User: The target is a HEAT repeat protein from Exiguobacterium.

Target sequence: MDNSKDLIELVLDVTASDAERDDAAIDLGFVSNDPSIQTALLTIANDKHTDEMIRASCGESLAQIWMKNNEFDLNNLSRLRGIAHVEALECFERENSDE

Starting antibody Fv: VH: QVQLVQSGAEVKKPGSSVKVSCKASGGSFSSIIISWVRQAPGQGLEYLGWIFINYGSPKYNEKFKGRVTITADKSTSTAYMELSSLRSEDTAVYYCARDIDRSRGEGVMLYWGQGTMVTVSS VL: DVVMTQSPLSLPVTLGQPASISCRSSQSLLGLAGNNYLYWFQQRPGQSPRRLIYKASNRDSGVPDRFSGSGSGTDFTLKISRVEAEDVGVYYCMQSLSSPYTFGQGTKLEIK

Here is the predicted structure of the unmutated complex.
Amino acid sequence: MDNSKDLIELVLDVTASDAERDDAAIDLGFVSNDPSIQTALLTIANDKHTDEMIRASCGESLAQIWMKNNEFDLNNLSRLRGIAHVEALECFERENSDE
Amino acid sequence: QVQLVQSGAEVKKPGSSVKVSCKASGGSFSSIIISWVRQAPGQGLEYLGWIFINYGSPKYNEKFKGRVTITADKSTSTAYMELSSLRSEDTAVYYCARDIDRSRGEGVMLYWGQGTMVTVSS
Amino acid sequence: DVVMTQSPLSLPVTLGQPASISCRSSQSLLGLAGNNYLYWFQQRPGQSPRRLIYKASNRDSGVPDRFSGSGSGTDFTLKISRVEAEDVGVYYCMQSLSSPYTFGQGTKLEIK
């Protein structure tokens, strides 16, 4: 997978395997910030027909992007539901622990 | 260091149930995925299912649907596998295995528990 | 379910000689991004399985470099360039592309 456009396409592709989509969701948290990345991750994070493993990865990747951009706040966190919300919040707490 | 410690060996009668525990320590608690695998004597490995400990949402191999129940307790970082209506062919060593956070595809079943022998005999 | 077929099921090898284990899947394990969702595990006598190779060809940390994985699609190979006494055990391939994860039957490696 050679760029964020290909990763976005893969995470959104409901015909791809869950393993491939999860890898794409994870990888998107590490590429250069592009507003389309956050849009794709949010779309899948809140899609209750998508496997929970993928949704969890989207939530964590969004948390990492928001923290990197100094954008992690209650407004952004409130855009997530379910396991994606849980994982985003726990990612933030883990990265901001004194320990 | 990630560690998985399972409950001890069990001897069971046909028709009963067994519940095996797997306590995870080390690593992140927020993304702990525990998989369950069994191995009958002299046989290969057979996947049963998995669970997010922190969310409690299990997934099952359809072959075991209706007989296996996978649960978790976030407060103790422990996953459980319960197998009901036991038969002699359920005699096996039951393993738990854990993925590494943020490397789910690369971390699949990287750490394994010590195994729990379940013997089903009349 | 994806069926994983290993050969040989029994592999006697002379110390210091190479060994090769084949794994074939009933459907392609090659993802759209070019990853192969194929894993190799070693189970020494009396021990839990240990992962050796992830995504077909990537050796895990601490695994000796005499172990290598290769292949793509439906045909995969685990090679040991020079078998040592500690390599005795059963080797399993596994796929993670489709739920449920499935294992090959195992290949028992013995020193003859």

Reply: All structures and effects here come from comparing computed predictions, not from measurements.

User: With each chain numbered sequentially, H: and L: marking the heavy and light chains, and target residues unprefixed, what does H:K59Y in CDR-H2 do?

Reply: The modelled interaction gets weaker, so the starting design remains the template. H:K59 forms a salt bridge with D51, whereas the tyrosine cannot be placed reliably. Losing the charge pair is the likely cost.

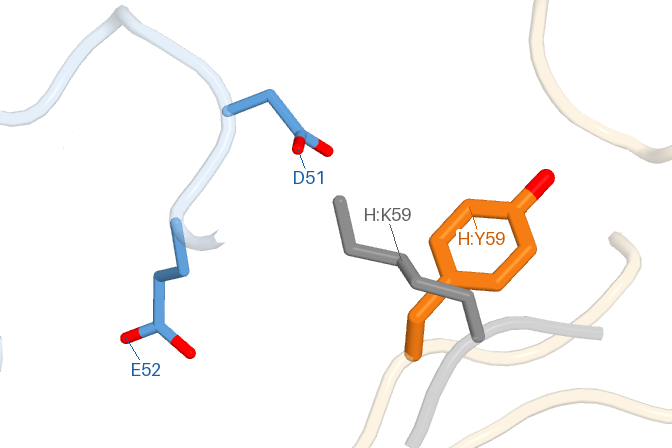
H:K59Y near D51 and E52, with the old side chain gray, the new one orange and target residues blue. The close-ups each come from a single predicted structure, whose polar contacts are dashed; some don't hold up in repeat predictions, and the text doesn't count them.

User: What about L:L32R with L:A33L, in CDR-L1?

Reply: The modelled interaction gets much stronger, and this variant becomes the template. L:R32 keeps the leucine's contacts with L10 and E20 and adds a salt bridge to D13. Where alanine touched M1, L:L33 lies against L7, L10, D23 and A24. Elsewhere, H:K59 gains a salt bridge to D18 and L:K55 loses one to D23. Charge pairing and fuller packing may both help, but their shares are unknown.

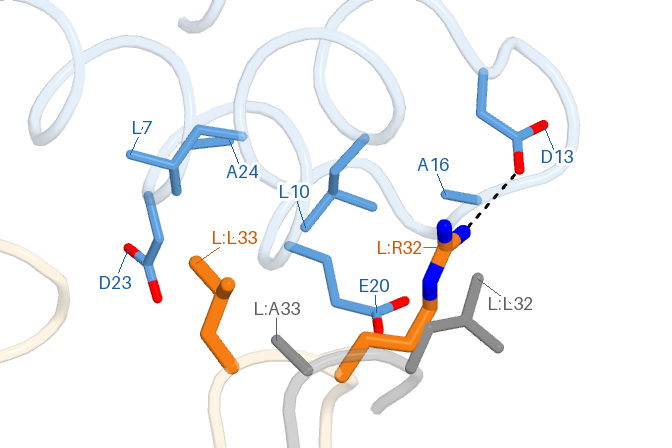
L:L32R and L:A33L among L7, L10, D13, E20, D23 and A24.

User: And H:Y55N in CDR-H2 with H:L110Q in CDR-H3?

Reply: Predicted strength is about the same, and the template stays. The tyrosine rests on E52, G82 and I83; asparagine keeps I83 and hydrogen-bonds to E52, perhaps an even trade. Neither residue at H:110 steadily touches the target.

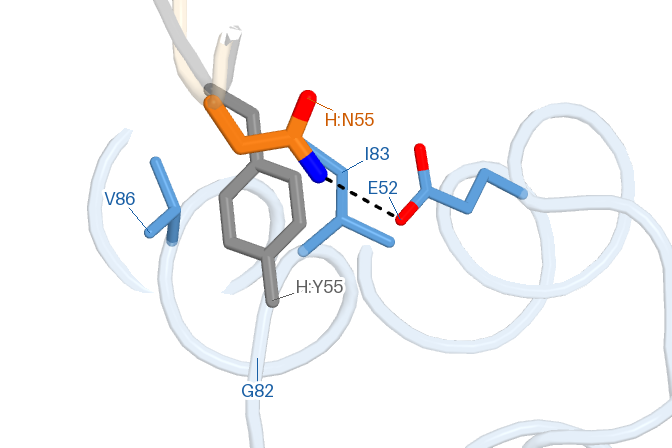
H:Y55N beside E52, G82 and I83.

User: How does H:P58T in CDR-H2 fare with H:D101R in CDR-H3?

Reply: The pair strengthens the modelled interaction, and both replacements enter the template. H:D101 sat near the equally negative E60 and E87, while arginine pairs with E60 and touches S57. H:58 has no stable contact either way, so charge reversal is the likelier cause, though it is not tested alone.

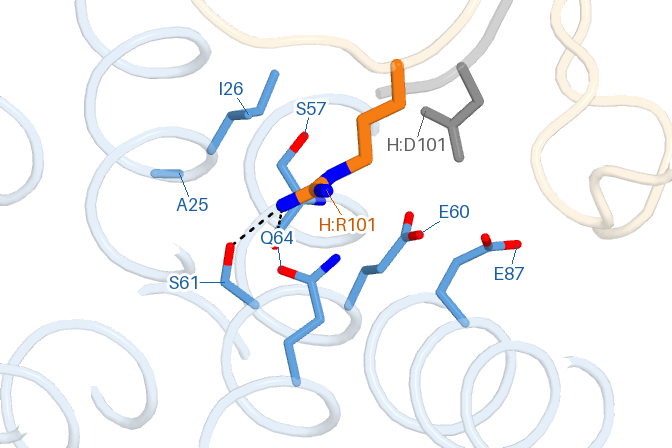
H:D101R with S57, E60 and E87.

User: What does H:S30G do in CDR-H1?

Reply: It leaves the modelled interaction essentially unchanged and is not kept. Serine only grazes R94, and glycine grazes E60 and R94, so little seems to be at stake.

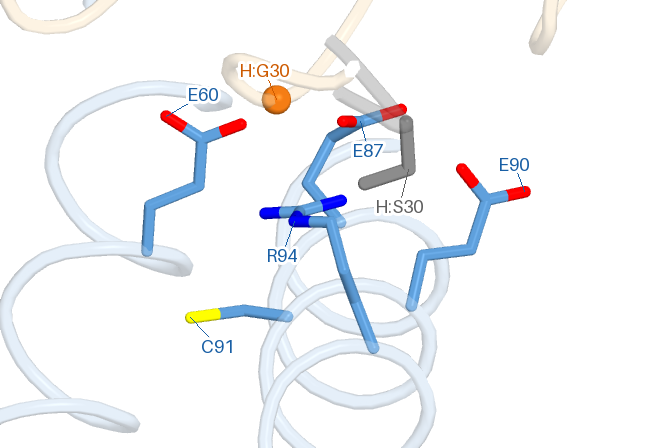
H:S30G near E60 and R94.

User: And L:Y37D in CDR-L1?

Reply: The modelled interaction becomes much weaker. Tyrosine covers A19, E20 and D23 and hydrogen-bonds to D23. Aspartate gives this up and probably repels D23. The hydrogen bond from H:N54 to E90 also disappears.

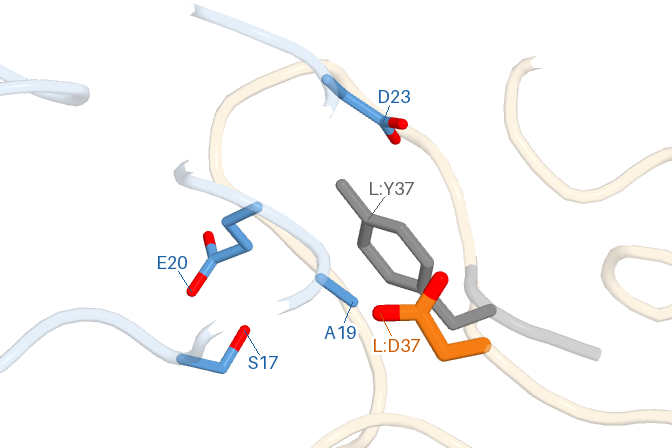
L:Y37D facing A19, E20 and D23.

User: What about H:I33Y in CDR-H1 with H:F52I in CDR-H2?

Reply: The prediction is about level, so the template stands. Either residue at H:33 contacts M53. H:F52 sits against M53, A56, I83 and E87, while isoleucine merely brushes M53 and I83. The contacts do not explain why that loss is tolerated.

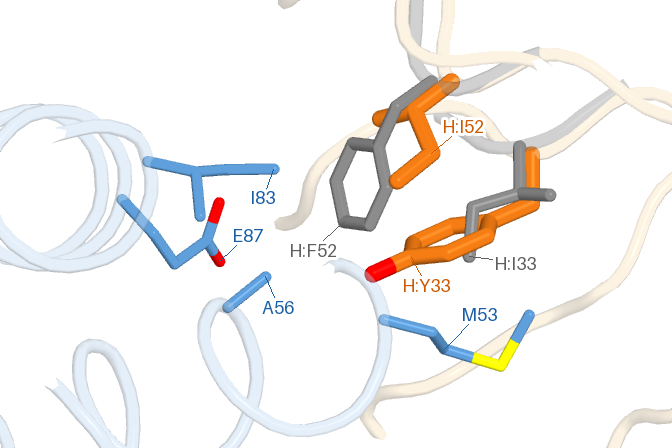
H:I33Y and H:F52I with M53, A56, I83 and E87.

User: What happens with H:S103R in CDR-H3 and L:G31K in CDR-L1?

Reply: Together they weaken the modelled interaction. H:103 exchanges a hydrogen bond to D27 for a salt bridge to D2 and contact with F30, and L:K31 leans on E20, which glycine hardly reached. However, the contacts of H:N54 with E90 and H:K59 with D18 go, as does the packing of H:S57 against E52. These losses may outweigh the gains.

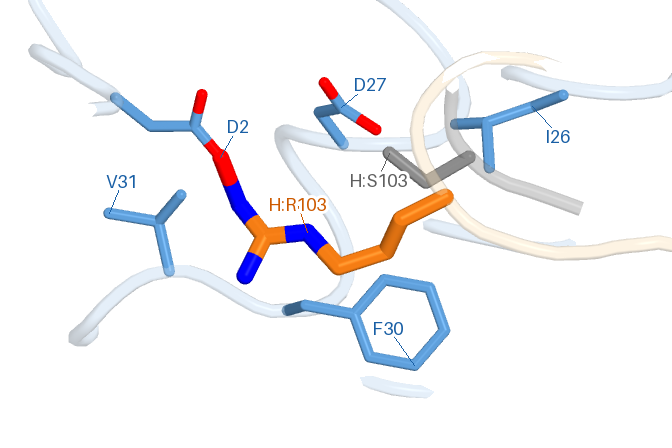
H:S103R near D2, D27 and F30.

User: And H:F52N with H:S57K, both in CDR-H2?

Reply: This variant's modelled interaction is weaker. Asparagine offers a hydrogen bond to E87 in place of the ring's broad packing, and lysine replaces serine's hydrogen bond to E52 with a salt bridge. The new polar contacts may not repay the lost packing, though other contacts shift too.

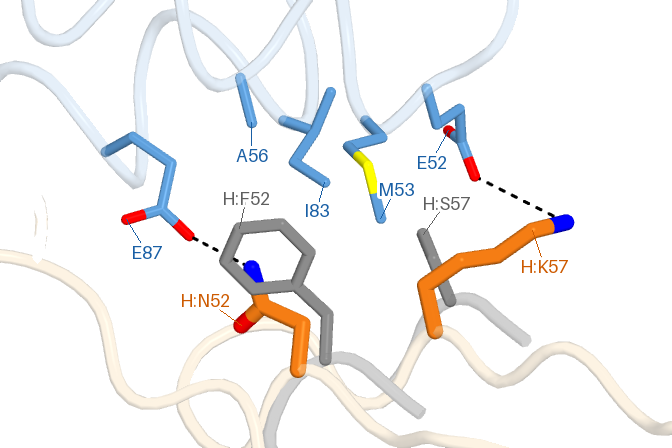
H:F52N and H:S57K with E52, M53, I83 and E87.

User: How about H:R101G with L:Y37L?

Reply: A much weaker modelled interaction results. Glycine loses the E60 salt bridge and S57 contact, while leucine only skims A19 and cannot hydrogen-bond to D23. Both losses plausibly matter.

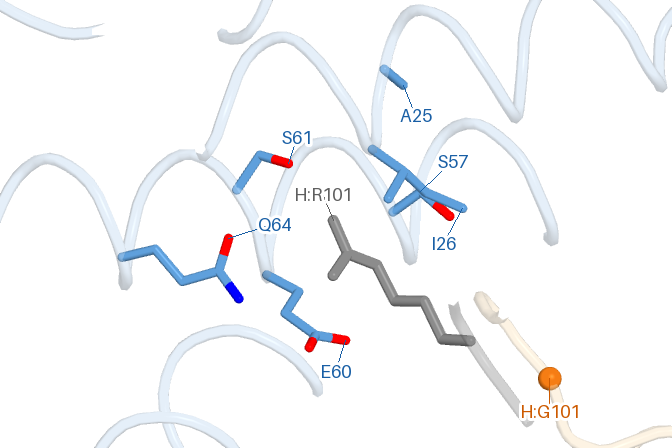
H:R101G near S57 and E60.

User: What follows from H:G105K in CDR-H3 with L:R32N?

Reply: The modelled interaction weakens. Glycine lightly touched D23, and lysine finds no lasting partner. L:N32 keeps the backbone hydrogen bond to E20 and engages that residue further, but loses L10 and the D13 salt bridge, which may explain the decline.

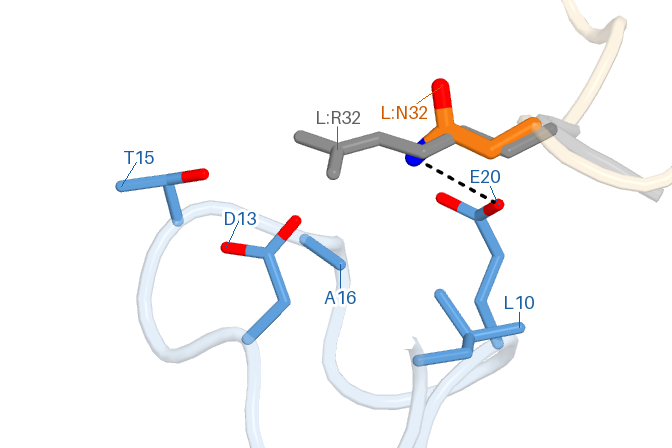
L:R32N beside L10, D13 and E20.

User: And L:Y37H with L:L97Q, the latter in CDR-L3?

Reply: Predicted binding is weaker than the template's. Histidine retains A19 but not E20 or the hydrogen bond to D23. Glutamine keeps leucine's contact with S17 and adds a hydrogen bond there, apparently too little to compensate.

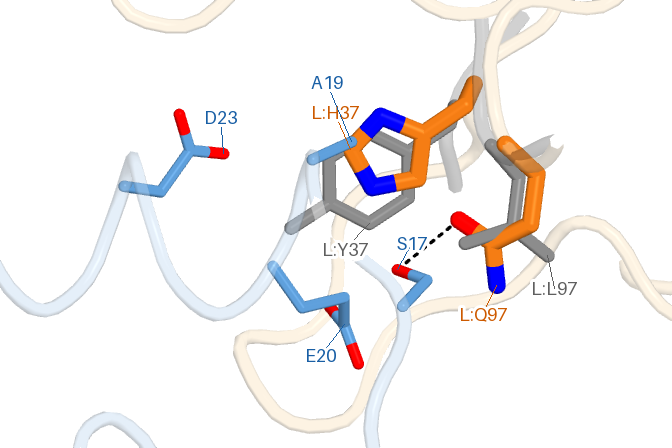
L:Y37H and L:L97Q with S17, A19, E20 and D23.

User: What about L:R32T with L:Y37I?

Reply: The modelled interaction weakens sharply. Threonine hydrogen-bonds to E20 but gives up L10 and D13, and isoleucine holds none of the tyrosine's contacts. CDR-L1 seems to lose two anchors at once.

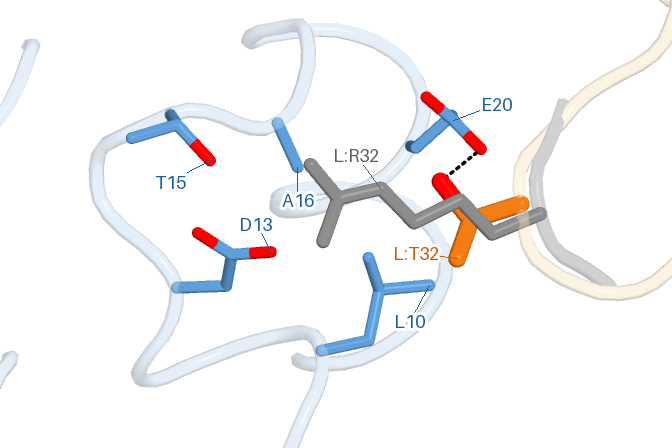
L:R32T near L10, D13 and E20.

User: How do H:G105P and L:G31D fare?

Reply: They make the modelled interaction much weaker. Proline loses glycine's faint contact with D23, and aspartate presses a negative charge against E20. Repulsion is a plausible cause, and replacing flexible glycines could also strain the loops.

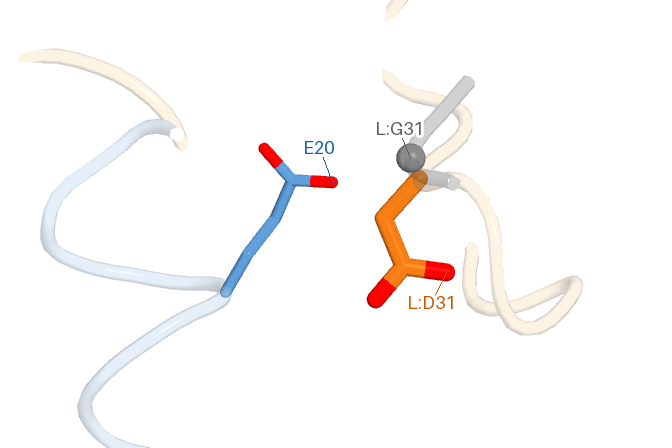
L:G31D beside E20.

User: And H:F52P with L:R32L?

Reply: Predicted strength falls steeply. Of the phenylalanine's partners, proline keeps only M53. Leucine loses L10 and D13, leaving just the backbone hydrogen bond to E20. Either replacement could bear much of the cost.

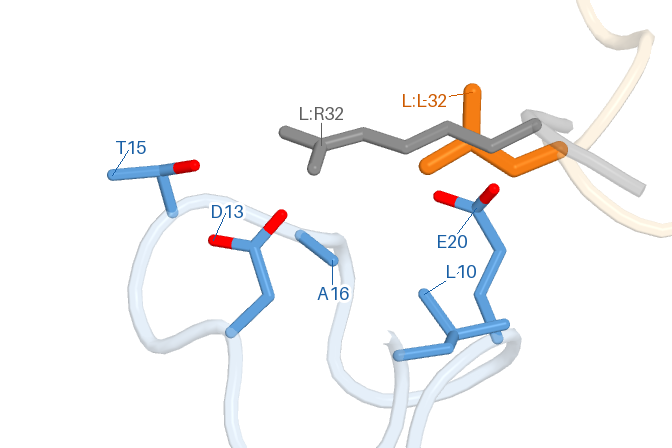
L:R32L with L10, D13 and E20.

User: What does H:F52Y do alone?

Reply: The modelled interaction gets stronger, and this becomes the template. The ring still lies against M53, I83 and E87, though no longer A56, and gains a hydrogen bond to E87 as H:S31 loses its own. H:R104 also regains contact with I26. Tyrosine probably benefits from combining packing with a polar bond, where asparagine supplied only the bond.

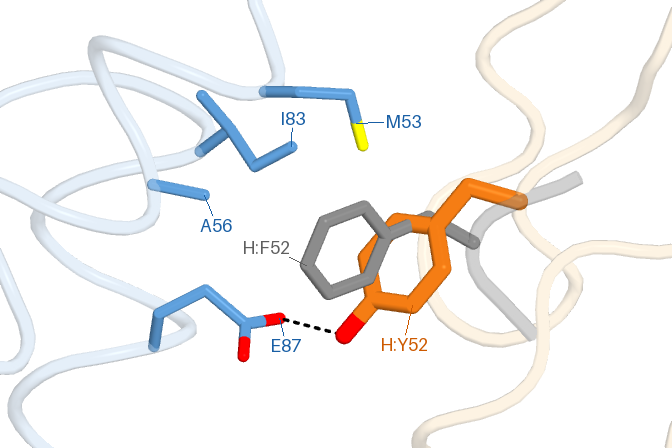
H:F52Y among M53, A56, I83 and E87.

User: Which variant is best overall?

Reply: The one carrying L:L32R, L:A33L, H:P58T, H:D101R and H:F52Y, whose modelled interaction is much stronger than the starting design's.

Its sequence: VH: QVQLVQSGAEVKKPGSSVKVSCKASGGSFSSIIISWVRQAPGQGLEYLGWIYINYGSTKYNEKFKGRVTITADKSTSTAYMELSSLRSEDTAVYYCARDIRRSRGEGVMLYWGQGTMVTVSS VL: DVVMTQSPLSLPVTLGQPASISCRSSQSLLGRLGNNYLYWFQQRPGQSPRRLIYKASNRDSGVPDRFSGSGSGTDFTLKISRVEAEDVGVYYCMQSLSSPYTFGQGTKLEIK

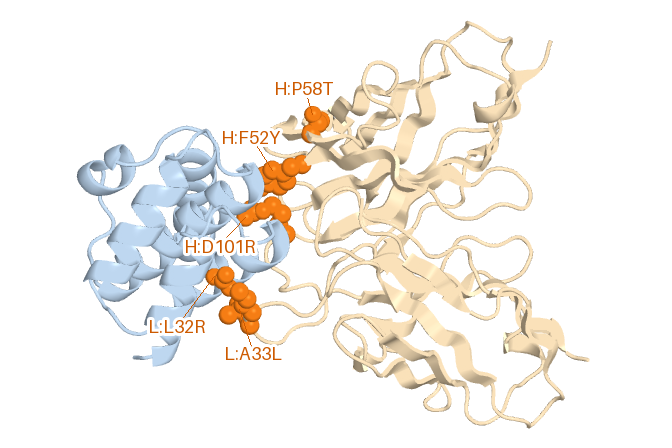
The whole complex, with the target pale blue, the binder pale orange and side chains that differ from the start as orange spheres.

User: What does this target want from a binder?

Reply: The predictions favor positive side chains placed against particular acidic residues: L:R32 at D13, H:K59 at D18 and D51, and the CDR-H3 arginines. In the best variant, H:R101 pairs with E87, H:R102 with E60, and H:R104 with D23 and D27, although the last two are never varied.

They also favor a hydrophobic leucine at L:33, against L7, L10 and A24, and tyrosines that both pack and hydrogen-bond: L:Y37 to D23 and H:Y52 to E87. Every variant lacking L:Y37 is predicted to be weaker, whereas H:30 and H:55 tolerate the replacements tried.

They argue against acidic residues near E20, D23 or E60, and against giving up the D13 or D51 salt bridges. Extra positive charge is not enough in itself, since variants adding it at H:57, H:103, H:105 or L:31 are all modelled as weaker. A charge seems to help when it reaches a partner and the main anchors stay in place.